# Nanobody design against a PTS system IIA component

The target was the IIA component of a mannose/fructose/sorbose family PTS system from Erysipelotrichales.

Target sequence: MNMEIIIMGHGHFASGLYSTLELIGGEQEHVAWIDFTEDKDMDGLLEELKETADKMSECDNVLIACDLDGGTPYKTALLYSMQHQDVEIVSGISFPFLLELSLTRDMVDDMDTLLETTMNSARTAMKRFDLSQMGM

Starting nanobody, numbered sequentially along the chain: QVQLVESGGGLVQPGGSLRLSCVASGFFGMVLGQNWFRQAPGKEREFVAGVVIVSGNTYYADSVKGRFTVSRDDAKNTVYLQMNSLKPEDTGVYYCKRRYALRNGELWGQGTQVTVSS

A model of the two together, with the target as the first chain:
């Protein structure tokens, strides 16, 4: 699937996750980030989102990956999706979600399958350390 | 020297089965994923199936879902492609590709021929 990924969150959530993605996953095509810092408002954030998406207009689909459900980045993504087609929005993302998606988005053509698998993988990646798993 | 070597290809009748192996030798770093591609004569190379190593998730092209299964043996540094209910359309050269972390790029094997014919 030809998809661009736009990471958007409060403070430096987006730039922080992008830096880890670039370190571990290498150079990233069609991946961008937008930080919602204290100097911005929702109108400014929406314009930045529009400009960012326009730079990658060769992609058929846009996925906007947000830090928090119901936060300003999420609401901005929702408003953008009302004005544009082929937009997906995911919130509560983690680095395992982003890594899985970046490795697999070009290999899966069904959006529901791609997102369901990636989200489920991300949920199971959150683990509490358990000594009973060490070499029994 | 890191190498990927495919094996297990051959001639098989429609409806038959083959198991391809991709053995990696040497050390090169953390592996992100390992995928199978195929190329039929006169066609572009296409994705078949793969595994993301960190998550263990497997992914399949629509044309092979339910017939092909990816598995792995980490002790042998090997990834397998079990191919069942083979069709003439599955004919081609099958390549394994390994993607490495930390800008270490990708590595391709030299391929193994699969021919499905009466």
């Amino acid at each position: 699937m030809n998809m661009e990924i736009i990471i958007m969150g409060h403070g430096h959530f987006a730039s922080g996750l992008y830096s880890t993605l670039e370190l571990i996953g290498g150079e990233q095509e069609h991946v961008a980030w937008i930080d919602f810092t204290e100097d911005k408002d929702m109108d400014g954030l929406l314009e930045e989102l529009k400009e960012t998406a326009d730079k990658m207009s060769e992609c058929d689909n846009v996925l906007i990956a947000c830090d928090l459900d119901g936060g300003t980045p999420y609401k901005t993504a929702l408003l953008y999706s009302m004005q544009h087609q082929d937009v997906e929005i995911v919130s509560g993302i983690s680095f395992p979600f982003l890594l899985e998606l970046s490795l697999t988005r070009d290999m899966v053509d069904d959006m529901d399958t791609l997102l369901e698998t990636t989200m489920n993988s991300a949920r199971t990646a959150m683990k509490r350390f358990d000594l009973s798993q060490m070499g029994m | 020297q890191v190498q990927l070597v495919e094996s297990g290809g051959g001639l098989v009748q429609p409806g038959g089965s083959l198991r391809l192996s991709c053995v990696a030798s040497g050390f090169f770093g953390m592996v992100l994923g390992q995928n199978w591609f195929r190329q039929a004569p006169g066609k572009e190379r296409e994705f078949v199936a793969g595994v993301v190593i960190v998550s263990g998730n497997t992914y399949y092209a629509d044309s092979v879902k339910g017939r092909f299964t990816v598995s792995r043996d980490d002790a042998k540094n090997t990834v397998y492609l079990q191919m069942n209910s083979l069709k003439p359309e599955d004919t081609g050269v099958y390549y394994c590709k390994r993607r490495y972390a930390l800008r270490n790029g990708e590595l391709w094997g030299q391929g193994t021929q699969v021919t499905v014919s009466s």

All structures and outcomes here were computed from models of the interface, not measured.

## CDR2 and its surroundings

Trial 1 combined N35S and N57K and was predicted to bind far worse than the starting design. In CDR1, Asn35 had rested against target Met107, and in CDR2, Asn57 had hydrogen-bonded to target Glu100 and Ser121. The mutant could not be placed reliably, so its contacts are unknown. Lysine may be too long to replace those bonds despite complementing the glutamate's charge, but either mutation could have been responsible. Both were dropped.

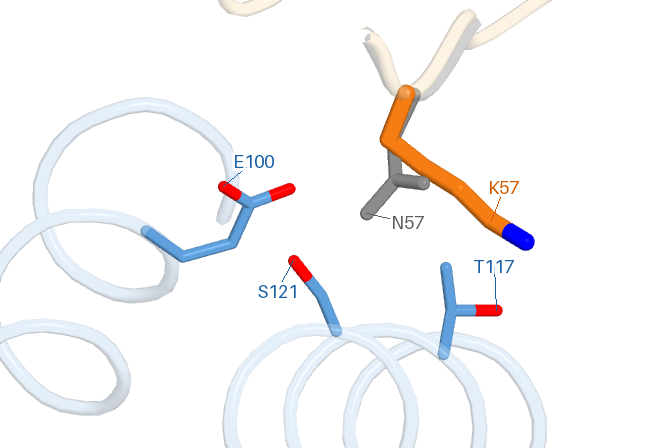
N57K near target Glu100, Thr117 and Ser121, with the old side chain gray, the new one orange and target residues blue. The close-ups each come from a single predicted structure, whose polar contacts are dashed; some don't hold up in repeat predictions, and the text doesn't count them.

Trial 2, L32F with Y59R, came out far behind in the prediction and was discarded. Binder Leu32 had lain against target Ile24 and Leu103. Binder Tyr59 had hydrogen-bonded to target Glu100 while covering Thr104, Val108 and Thr117. No dependable binding geometry emerged. Phenylalanine may have crowded the first site, or a flexible, charged arginine may have been a poor substitute for the ring at the second.

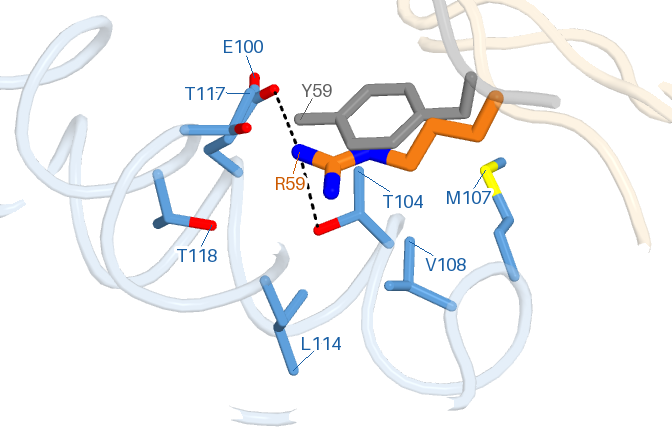
Y59R among target residues including Glu100, Thr104, Val108 and Thr117.

In trial 3, V54F and R103G together were predicted to strengthen binding. Binder Val54 had made no consistent contact, whereas phenylalanine reached target Pro96, Leu99 and Glu100. In CDR3, Arg103 had grazed target Gly26, and its replacement grazed Leu23. Elsewhere, binder Asn35 loosened from target Met107, and binder Asp62 came near the like-charged target Asp109. The ring's added packing plausibly outweighed these costs, although the glycine may also have helped. This design became the parent sequence for the next trial.

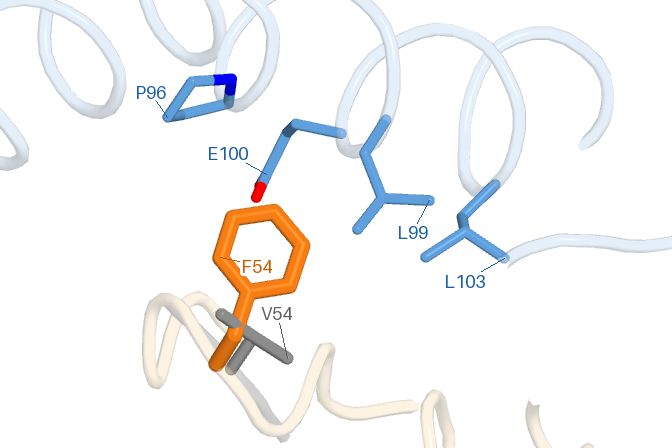
V54F beside target Pro96, Leu99, Glu100 and Leu103.

Trial 4 introduced N35M, S55D, N57S and L102E, a set predicted to be strongly deleterious. In the parent sequence, Asn35 had brushed target Met107, Ser55 and Asn57 had hydrogen-bonded to target Glu100, and Asn57 had also bonded to Ser121. Binder Leu102 had nestled against target Leu23 and Ile24, with a backbone hydrogen bond to the latter. The mutant had no trustworthy placement. Aspartate beside a target glutamate and glutamate on a hydrophobic patch are both likely liabilities, but neither was tested alone. None of the four was kept.

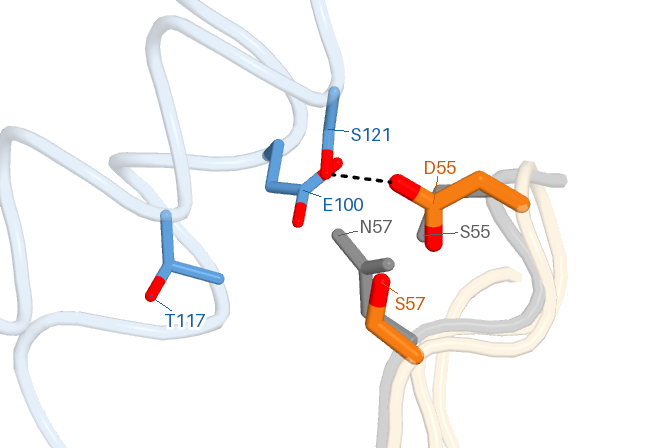
N57S and S55D with target Glu100, Thr117 and Ser121.

## CDR1 and the hydrophobic surface

Trial 5 made the single mutation G33L and came out ahead in the prediction. Glycine had offered no stable contact, while leucine settled against target Met107, which binder Tyr59 now also engaged. Covering more of this hydrophobic methionine probably explains the gain. Leu33 joined the parent sequence.

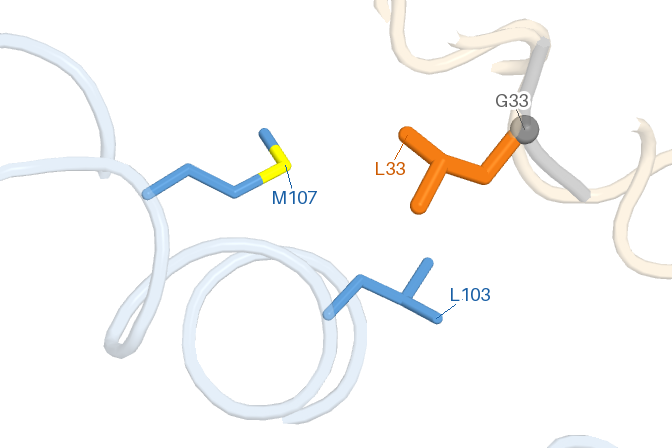
G33L next to target Leu103 and Met107.

L32W, in trial 6, was predicted to weaken binding greatly and was not kept. Tryptophan retained the leucine's contact with target Ile24 but exchanged target Leu103 for Leu99. Binder Arg99 also lost its hydrogen bond to the backbone of target Gly25. The large ring may have fitted only by disturbing the neighbouring CDR3.

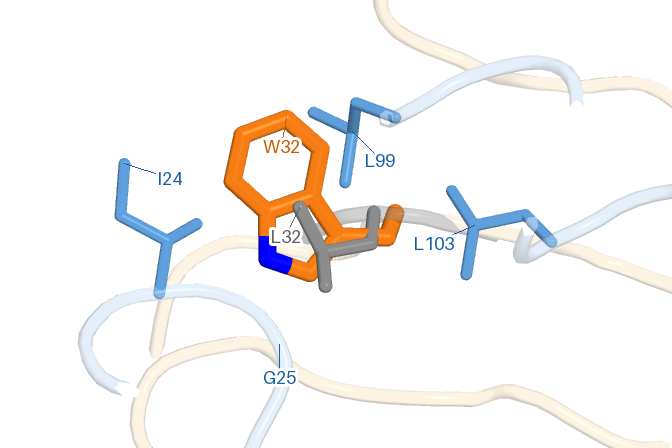
L32W with target Ile24, Gly25, Leu99 and Leu103.

Trial 7 tested L33I, which was predicted to be neutral. Isoleucine preserved the contact with target Met107 and added target Leu103, but binder Tyr59 lost its own contact with that methionine. The changes may have cancelled, and either aliphatic side chain seemed acceptable. Leucine stayed.

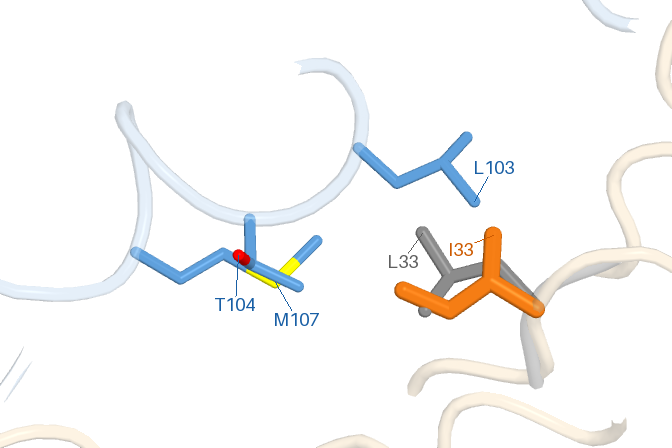
L33I beside target Leu103, Thr104 and Met107.

## CDR3 and the adjoining CDR1

Trial 8 brought together F28D, R99I, L102P and N104G, and the result was predicted to bind better. Binder position 28 had no lasting contact before or after. Binder Ile99 gave up the arginine's hydrogen bond to target Gly25 and its contact with target Leu103. Binder Pro102 only skimmed target Leu23 and Ile24, losing the leucine's close packing and backbone bond, and binder Phe54 drew away from target Pro96.

In exchange, binder Gly103 formed backbone-to-backbone hydrogen bonds with target Leu23 and Ile24. Binder Gly104 lightly met target Ile24, Gly25 and Gly26, where asparagine had made no regular contact. A rigid proline followed by flexible glycines may have let the main chain lie closer to the target, though no single mutation can be credited. All four were carried forward.

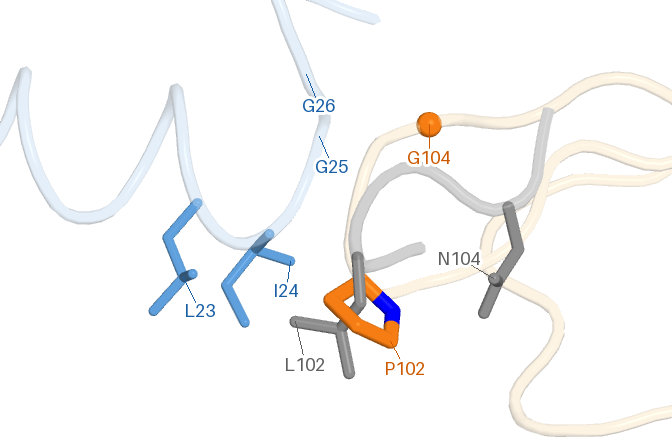
L102P and N104G alongside target Leu23, Ile24, Gly25 and Gly26.

Trial 9 paired L32Y with L33D and was far inferior by the score. Binder Tyr32 kept the leucine's contact with target Ile24 but lost Leu103. Binder Asp33 left target Met107 and only brushed Leu103. Binder Asn57 also lost packing against target Glu100 and Thr117, and binder Gly103 lost its bond to target Ile24, although binder Phe54 regained target Pro96. Added bulk and a charge on this hydrophobic surface probably unsettled the wider interface. The parent sequence was retained.

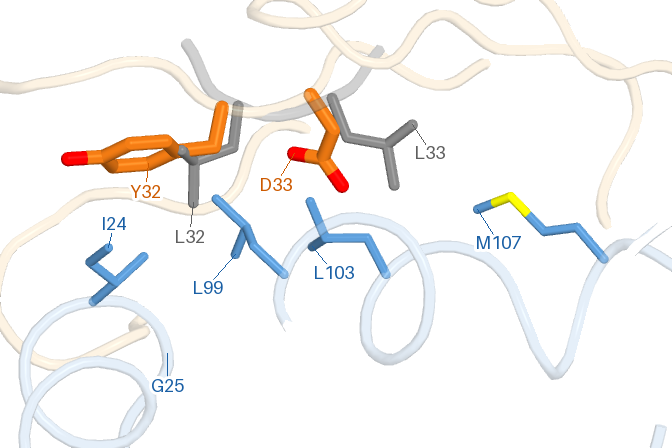
L32Y and L33D with target residues including Ile24, Leu103 and Met107.

In trial 10, Q34M came out about level in the prediction and was not adopted. Neither glutamine nor methionine engaged the target consistently, which fits the lack of effect.

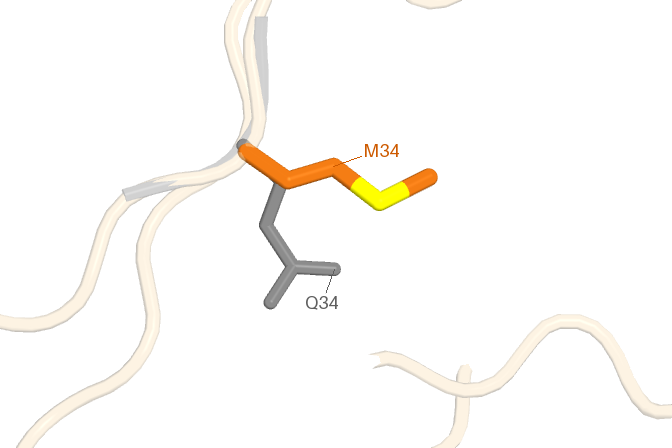
Q34M, with no target residue close enough to be drawn.

## Side chains across the three loops

Trial 11, Y59F, was predicted to bind worse. Phenylalanine still lay against target Thr104 and Val108, but it lacked the hydroxyl that had bonded to target Glu100, and it lost Met107 and Thr117 as well. This isolated mutation suggests that the hydroxyl both supplied a useful bond and helped position the ring. Tyrosine was retained.

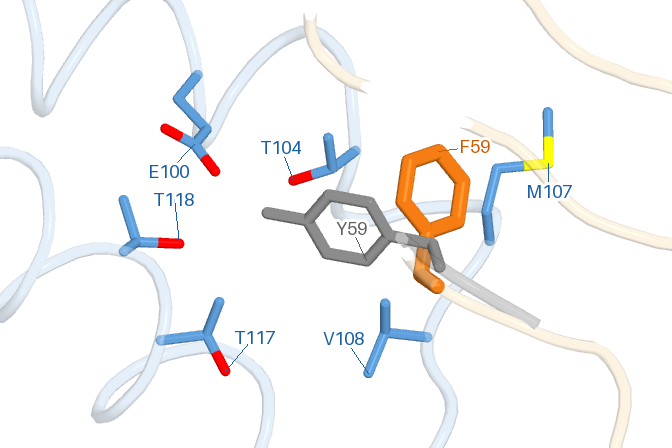
Y59F among target residues including Glu100, Thr104, Met107, Val108 and Thr117.

Y100R, in trial 12, left predicted binding about the same. Tyrosine and arginine each made only glancing contact with target Ile24, so this binder side chain probably contributed little. The parent sequence did not change.

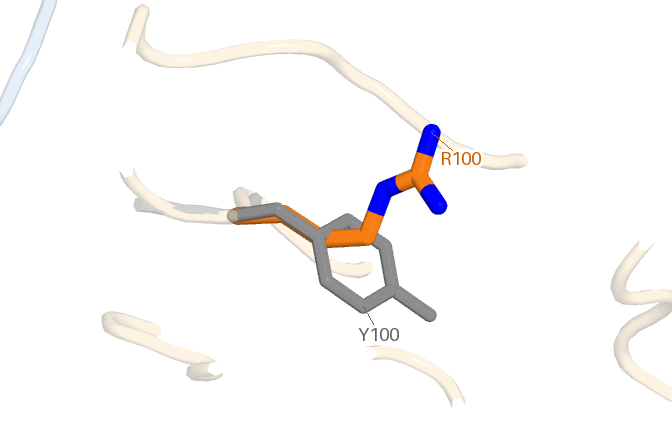
Y100R, shown without target residues because none lies near enough to draw.

Trial 13 introduced L32I and was neither superior nor inferior by the score. Isoleucine maintained contact with target Leu103 but no longer pressed against Ile24. Set beside the aromatic variants, this suggests that a medium aliphatic side chain mattered more than the exact contacts. Leu32 remained.

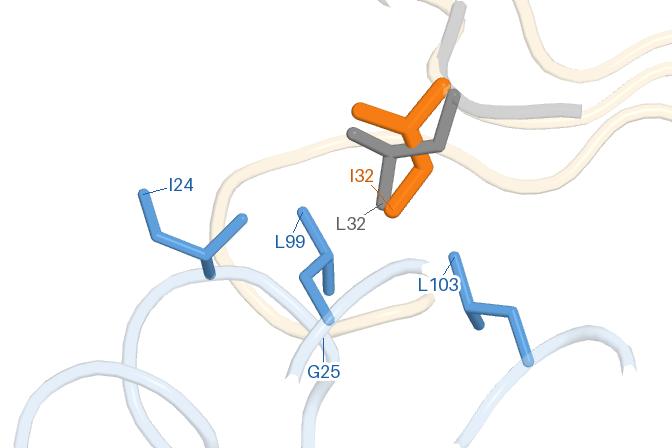
L32I near target Ile24, Gly25, Leu99 and Leu103.

Trial 14 combined L33P and F54L, which were predicted to weaken binding sharply. Binder Leu33 had covered target Met107, and binder Phe54 had lain across target Leu99 and Glu100. The mutant's position on the target was uncertain. Proline may have distorted CDR1, and leucine may have lacked the ring's reach, but their effects could not be separated. Both were discarded.

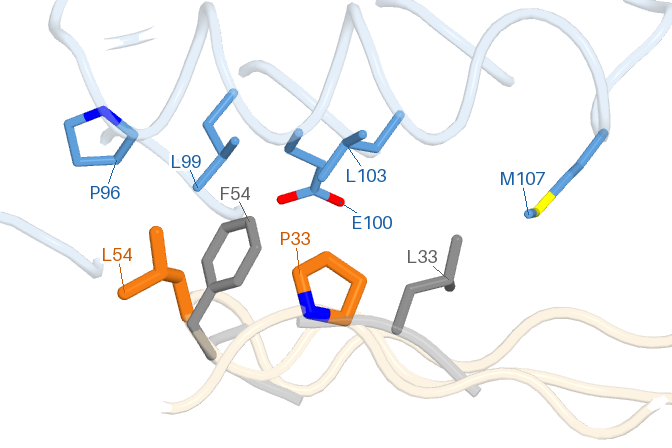
F54L and L33P with target Pro96, Leu99, Glu100, Leu103 and Met107.

In trial 15, I53P with G105I was predicted to be beneficial, and both mutations were kept. Neither binder position made a persistent target contact before or after, so the contacts do not explain the gain. An effect on loop shape is possible.

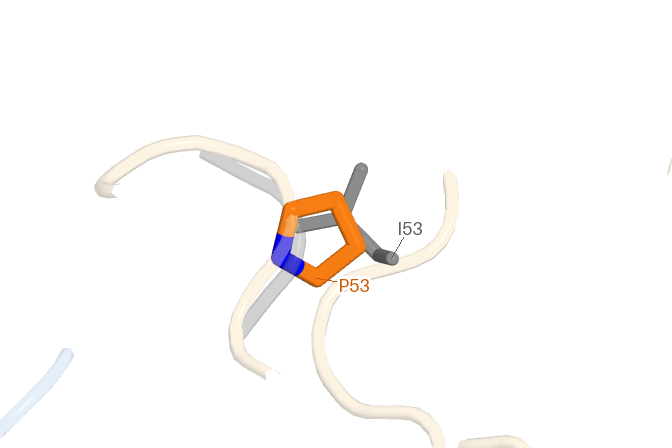
I53P, with no target residue within drawing distance.

## The whole interface

The design from trial 15 was the best overall and was predicted to bind far better than the start, with a confidently modelled interface. It carried F28D, G33L, I53P, V54F, R99I, L102P, R103G, N104G and G105I.

Final sequence: QVQLVESGGGLVQPGGSLRLSCVASGFDGMVLLQNWFRQAPGKEREFVAGVVPFSGNTYYADSVKGRFTVSRDDAKNTVYLQMNSLKPEDTGVYYCKRIYAPGGIELWGQGTQVTVSS

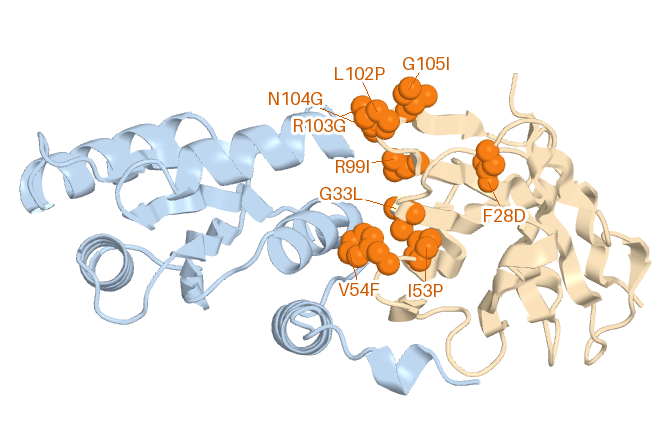
The final complex, with the target pale blue, the binder pale orange and side chains that differ from the start as orange spheres.

The predictions favor neutral hydrogen-bond donors around target Glu100, supplied by binder Ser55, Asn57 and Tyr59, with the clearest evidence for the tyrosine hydroxyl. They also favor medium aliphatic side chains at binder positions 32 and 33, facing target Ile24, Leu103 and Met107. Binder Asn35 and framework Phe47 completed the cover of that methionine.

On the less direct evidence of combined mutations, they favor an aromatic ring at binder position 54 against target Leu99 and Glu100. Likewise, they favor proline and two glycines at binder positions 102 to 104, where the glycines formed backbone hydrogen bonds with target Leu23, Ile24 and Gly25.

The predictions argue against bulky aromatics at binder position 32 and against removing the Tyr59 hydroxyl. Aspartate or proline at binder position 33, leucine at 54, and charged residues at 55, 57, 59 or 102 also warrant caution, although each was tried only alongside other mutations.